Changing an antibody Fv against a winged helix-turn-helix protein

The surface covered by this antibody Fv was mostly helical, running from the target's N-terminus along a stretch rich in aromatic side chains and into the loop beyond. The target was a winged helix-turn-helix domain-containing protein from Planctomycetota. All structures and changes in binding described here were predictions, not measurements.

Target sequence: MATATLENELDTIGYTAGMIWHFLGDNGPTTMTQLVKAIDAPRDKVMQGVGWLAREGKICYEEGSRSKTIRLV

Starting Fv, numbered sequentially along each chain: VH: QVQLQQSGPELVRPGASVKMSCKASGYNIKSGRMHWVKQRPGQALEWIGMIRSREQQTTLNQKFRGKATLNVDKSSNTAYMQLSSLTSEDSAVYYCARFGNLAFYWGQGTTLTVSS VL: DIQMTQSPASLSASVGETVTITCRASENIYLFLTWYQQKQGKSPQLLVYNALKLSEGVPSRFSGSGSGTQFSLKINSLQPEDFGGYFCQHIGHDHFTFGGGTKLEVK

Predicted complex (target, then binder):
């Protein structure tokens, strides 16, 4: 619903990246599965948003004993 | 219900320092972000900075570097801001605000008066 | 830093009128804009978040619109309790910028 007013693909991805950024800032290290459940966007947009943040150098991955998490640098 | 209770008004002399508190209830401060905002009488709000509680990491507006210091005491569920080298320009209401759901949730404000 | 330009700085209106307040961002901020009301002597109160979404308990006569760089807060059929201060806020990453504010006064 929130992304319904964004009229181009790049704006939708950029907005989704911002949502992920704020979620990670508030919640700390988070798995991709948790992000997909938490962010109000389709799974493929969440994945594109993570890629956007990765390209900007704003996230890193941490290997845990059971799962890989994403956190803000 | 989340509530932020700020410390009472302060009257101080120029050149002094002051430390303000912001006690959270209904919410555990050990995670999330706490923000601080300045508002001089009749003027716009100015963002001072934030602290990410989990990392104990601060981000300050460049204007407030060297002026403001932010801290969180997780055991007392309280955030603190210290202002140093006070001048009359520091006289203002100071708010703490919890960030969540893309918005600020504000405390009641602490009035600081710097008077010679 | 992203600059937020809010207009008008002050506005006089009568009960029952419709008013619009605007904020312009210096660059694309998508939907990361929030509107607050601030009565004199009180802390700000959330009205609209994510540019478009009305906060719980806010009357439906308030609405937010816009995206990107241009945003508006509209108040239909002003009520006596609506007079006071209004401002927008960019929800940024490492910096949070407020608009200069609008004082809405009874005519």

At the start, the light chain lay across the target from A2 to H22, with hydrophobic side chains gathered around Y15. The heavy chain covered the target from M19 to P29.

The first mutant carried light-chain N28->R, replacing a CDR-L1 asparagine that hydrogen-bonded to target D11. As far as predicted binding went, the change was detrimental. The arginine formed a salt bridge with D11, but the cost of ordering and desolvating a long, charged side chain may have outweighed that gain.

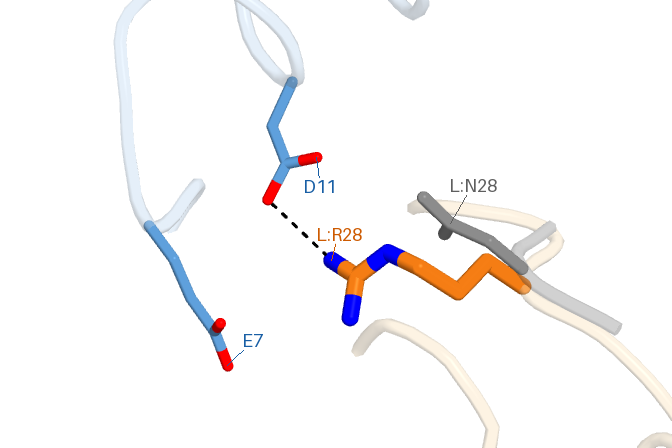
Light-chain N28->R beside target E7 and D11, with the old side chain gray, the new one orange and target residues blue. Throughout, dashed lines are the polar contacts of just the one model drawn; the discussion ignores those that don't recur across predictions.

Light-chain L52->F enlarged a CDR-L2 residue that rested against target T5. This mutant roughly matched the incumbent, still the starting design, in predicted binding and was not kept. The phenylalanine only grazed target A2. Light-chain N50 lost its packing against target Y15, while heavy-chain R33 gained some against target G25, so small gains and losses may have cancelled.

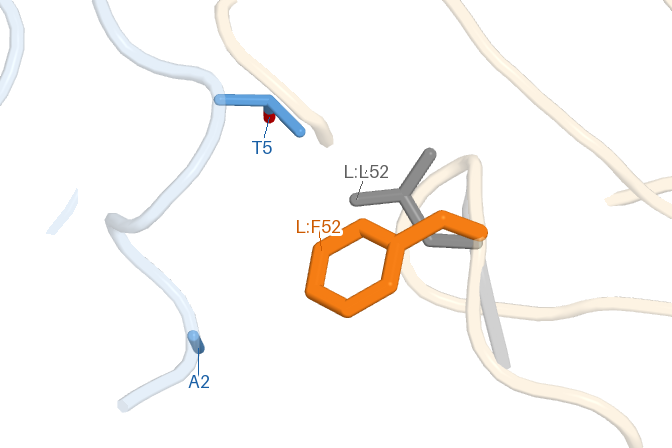
Light-chain L52->F with target A2 and T5.

Heavy-chain R33->K altered a CDR-H1 arginine that hydrogen-bonded to the backbone and side chain of target H22 and formed a salt bridge with D26. The mutant was predicted to be a far weaker binder than the incumbent. It could not be placed reliably on the target. Lysine preserved the charge, so the missing ingredient was probably the guanidinium group, which can reach several partners at once.

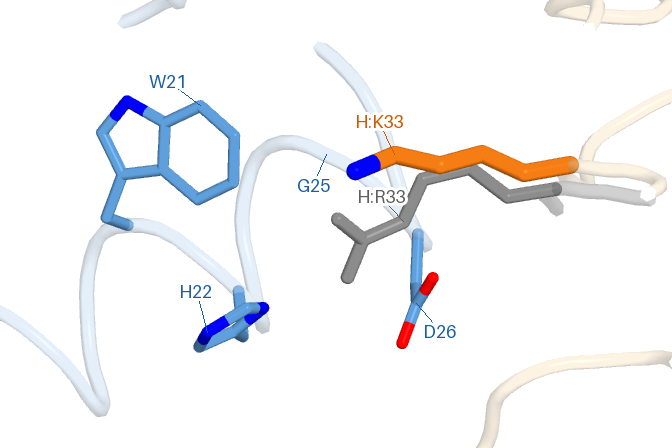
Heavy-chain R33->K overlaid on the earlier pose, with target W21, H22, G25 and D26.

Light-chain G92->N added a side chain in CDR-L3, where the glycine backbone hydrogen-bonded to target H22. Its predicted effect was to strengthen binding, and this mutant became the incumbent. The asparagine itself made no lasting contact. Instead, light-chain I91 took over the backbone hydrogen bond to H22, light-chain F96 settled against that histidine, and heavy-chain R33 met target G25, while light-chain H93 eased away from target W21. The benefit seemed indirect, perhaps a small reshaping of the loop.

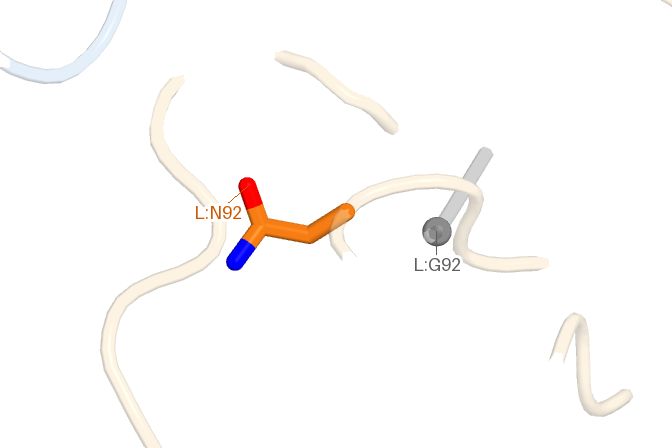
Light-chain G92->N, with no target residue near enough to draw.

Next door, light-chain H93->L replaced a histidine that now only brushed target W21 and K58. For predicted binding, the change was severely detrimental. No dependable complex emerged. Such faint contacts did not explain the loss, although the histidine may have supported the shape of CDR-L3.

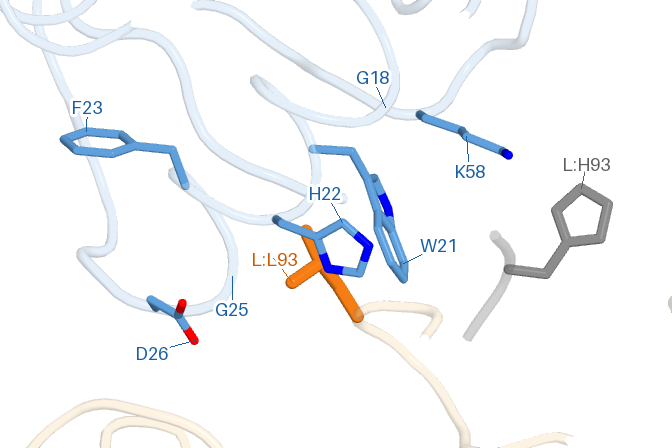
Light-chain H93->L overlaid on the earlier pose, with target residues including W21, H22 and K58.

Heavy-chain G100->L changed a CDR-H3 glycine that had no consistent contact with the target. The Fv carrying it performed about as well as the incumbent in modelled binding, and glycine stayed. The leucine found no steady partner either. Contacts between heavy-chain R54 and target P29, and between light-chain L31 and target A2, disappeared, suggesting that these peripheral touches mattered little.

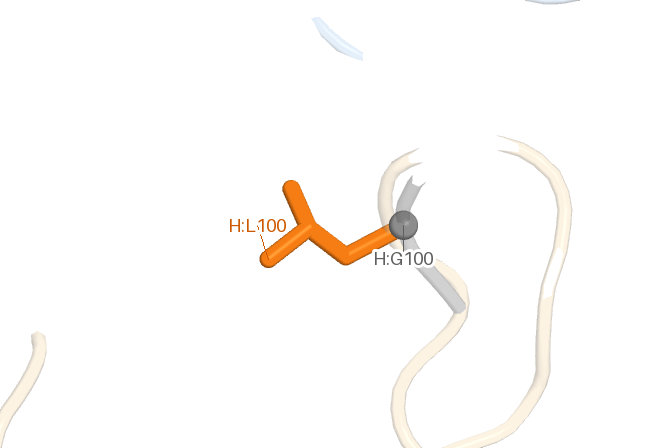
Heavy-chain G100->L, with no target residue within drawing range.

Heavy-chain E55->S shortened and neutralized a CDR-H2 glutamate that also lacked a stable target contact. The result was a much weaker predicted binder than the incumbent. Its position on the target was uncertain, and the contacts offered no explanation. Possibly the glutamate helped organize its own arginine-rich loop.

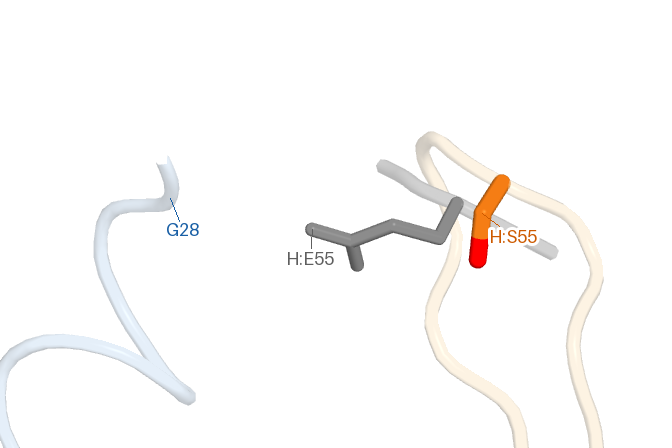
Heavy-chain E55->S overlaid on the earlier pose, near target G28.

Light-chain F32->Y added a hydroxyl to a CDR-L1 ring nestled against target Y15, G18, M19 and H22. What this did to predicted binding was weaken it sharply. The mutant had no trustworthy docked arrangement. The ring occupied a largely nonpolar patch over a helix glycine, where a hydroxyl probably lacked either room or a hydrogen-bonding partner.

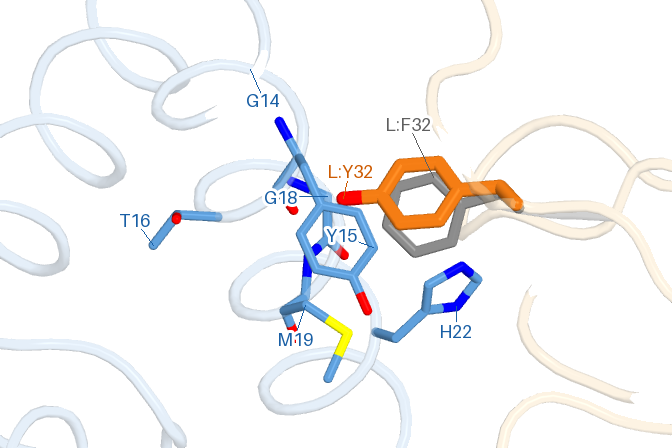
Light-chain F32->Y overlaid on the earlier pose, with target residues including Y15, G18, M19 and H22.

Light-chain I91->M replaced the CDR-L3 isoleucine that leaned on target H22 and hydrogen-bonded to it through the backbone. In terms of computed binding, the change was highly detrimental. The pose was too uncertain to read new contacts from. A longer, more flexible side chain may have fitted poorly beside the histidine.

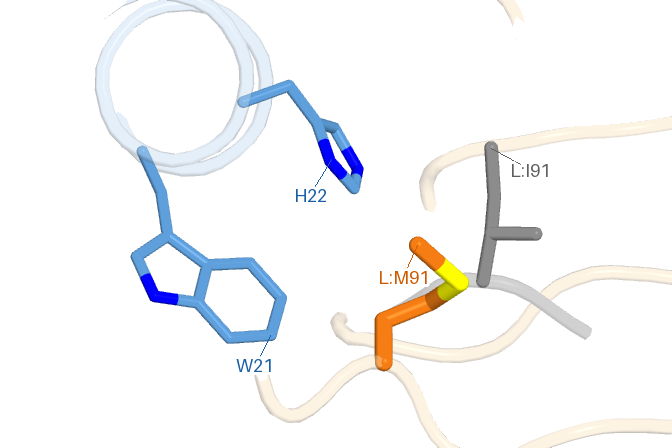
Light-chain I91->M with target W21 and H22.

Heavy-chain Q57->Y put an aromatic ring in CDR-H2, where glutamine had just skimmed target V73. This mutant outperformed the incumbent in predicted binding, so the change was carried forward with light-chain G92->N. The tyrosine held no persistent target contact, leaving the gain unexplained by the interface. It may have steadied the loop.

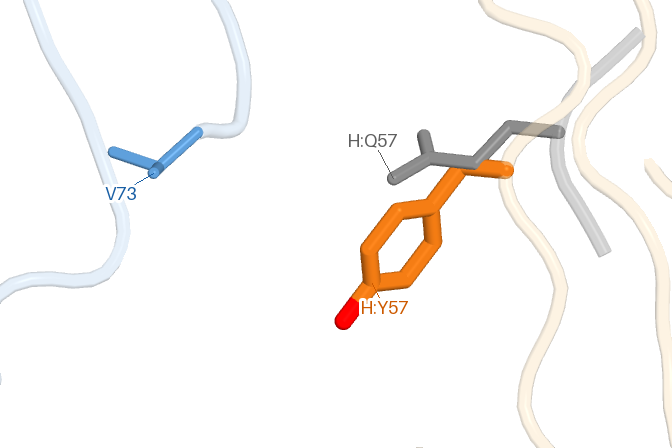
Heavy-chain Q57->Y with target V73.

Light-chain H93->L was then made in this new background, where the histidine lightly touched target W21. The mutant came out as a far weaker predicted binder than the incumbent. The leucine grazed target W21 and H22, the Fv shifted, and light-chain F96 lost its packing against W21. The same result in both backgrounds supported a structural role for the histidine that leucine could not fill.

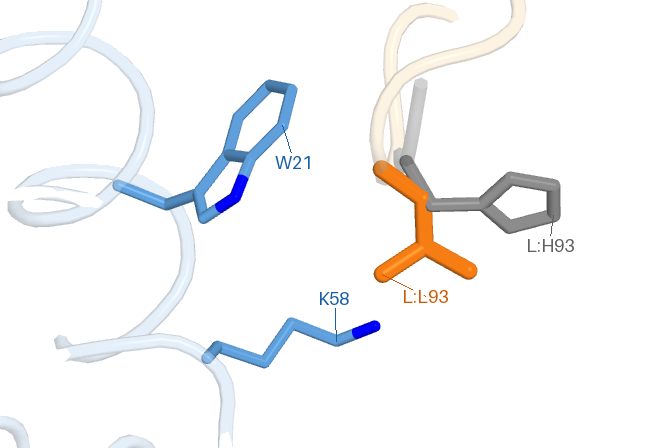
Light-chain H93->L with target W21 and K58.

Light-chain L31->F enlarged a CDR-L1 leucine that sat against target L6 and Y15. The effect on modelled binding was to weaken it greatly. The ring kept those partners and also reached target D11 and G14, but the Fv moved. Heavy-chain R33 gave up its hydrogen bonds to target H22 and its packing on G25, bonding instead to the backbone of V73. Heavy-chain R52 and F99 picked up target V73 and G25, respectively. The extra bulk apparently levered the Fv away from interactions worth more than those it gained.

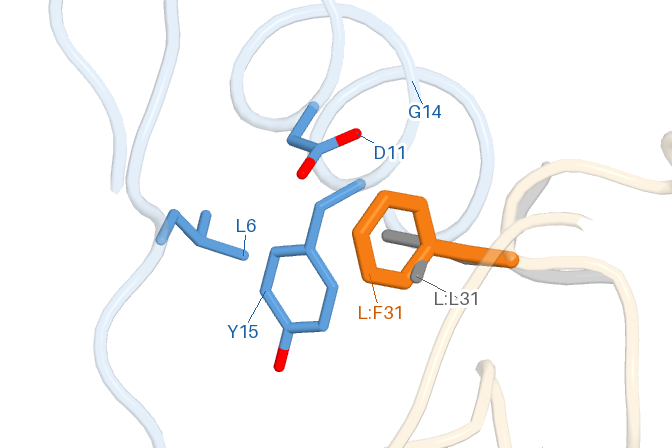
Light-chain L31->F with target L6, D11, G14 and Y15, the old binder overlaid on the new pose.

Light-chain I91->N put a polar amide in place of the isoleucine that contacted target H22 through packing and a backbone hydrogen bond. As far as predicted binding went, this was beneficial, and the mutant became the incumbent. Asparagine preserved both interactions and added a side-chain hydrogen bond to H22, although light-chain F96 lost contact with that histidine. A compact side chain able to pair with the imidazole probably suited the site better than a purely hydrophobic one.

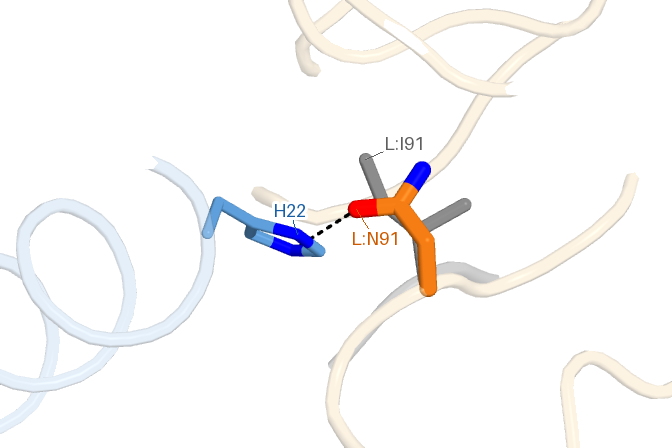
Light-chain I91->N with target H22.

Light-chain N91->Y exchanged that asparagine, with its packing and hydrogen bonds to target H22, for a phenol ring. This Fv fell far short of the incumbent in predicted binding. No convincing placement was found. Taken with the methionine result, this suggested that the position had little room for long or bulky side chains, even one capable of hydrogen bonding.

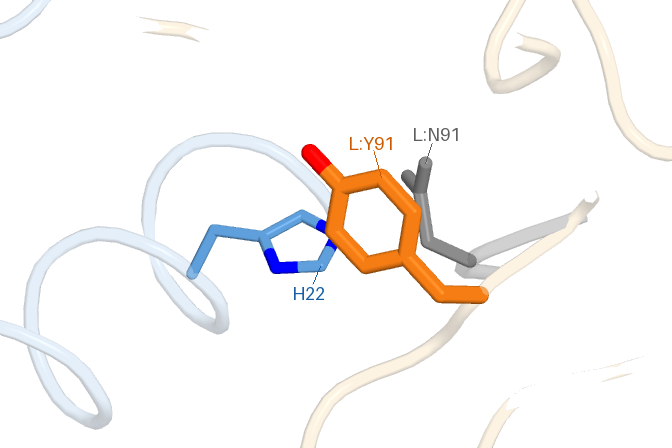
Light-chain N91->Y overlaid on the earlier pose, with target H22.

Light-chain Y30->F removed the hydroxyl from a CDR-L1 ring lying on target D11, G14 and Y15. The mutant was a comparable predicted binder to the incumbent, which stayed in place. Phenylalanine kept those contacts and also reached target W52, while light-chain H93 gained a hydrogen bond to target K58. The ring, more than its hydroxyl, seemed to do the work here.

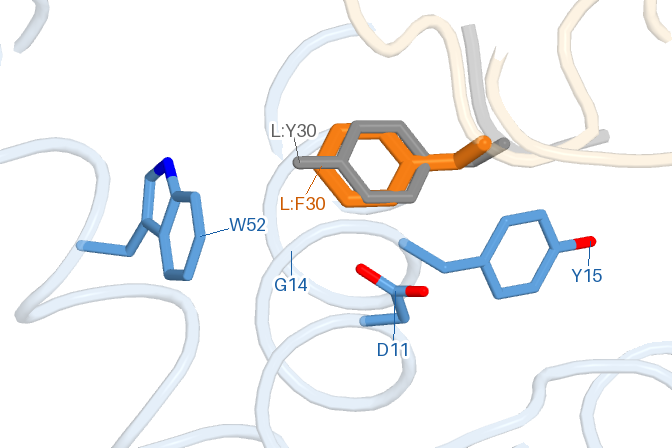
Light-chain Y30->F with target D11, G14, Y15 and W52.

The best design overall combined light-chain G92->N, heavy-chain Q57->Y and light-chain I91->N. It was predicted to bind far better than the starting Fv, and its interface was modelled with confidence.

Final Fv: VH: QVQLQQSGPELVRPGASVKMSCKASGYNIKSGRMHWVKQRPGQALEWIGMIRSREQYTTLNQKFRGKATLNVDKSSNTAYMQLSSLTSEDSAVYYCARFGNLAFYWGQGTTLTVSS VL: DIQMTQSPASLSASVGETVTITCRASENIYLFLTWYQQKQGKSPQLLVYNALKLSEGVPSRFSGSGSGTQFSLKINSLQPEDFGGYFCQHNNHDHFTFGGGTKLEVK

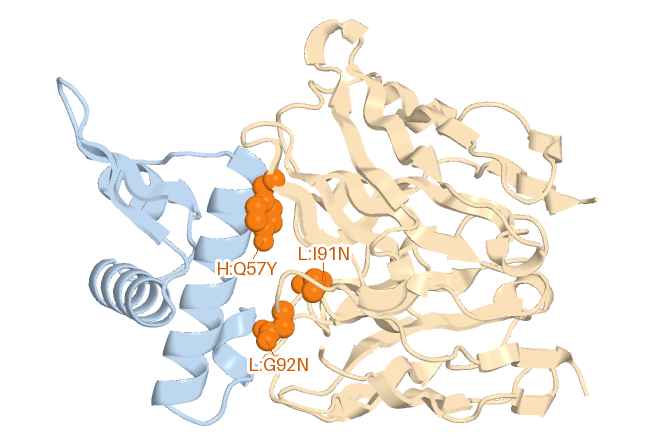
The whole final complex, with the target pale blue, the binder pale orange and side chains that differ from the start as orange spheres.

Taken together, the predictions favored a binder built around target H22. Heavy-chain position 33 needed arginine rather than lysine, spanning target H22, G25 and D26, and light-chain position 91 did best with a compact, hydrogen-bonding asparagine. Heavy-chain F99 and L102 also packed around the histidine, though neither was varied. Around target Y15, the favored light-chain residues were tyrosine or phenylalanine at 30, leucine at 31 and phenylalanine at 32, with asparagine at 28 facing target D11. Light-chain N92 and H93 and heavy-chain E55 and Y57 were preferred despite little or no direct contact, possibly because they shaped the loops.

The predictions argued against extra length or bulk at light-chain positions 31 and 91, a hydroxyl on light-chain F32, and treating a residue as dispensable because it hardly touched the target. A new salt bridge or broader packing was no guarantee of better predicted binding, and the favored designs kept their hydrogen bonding to target H22.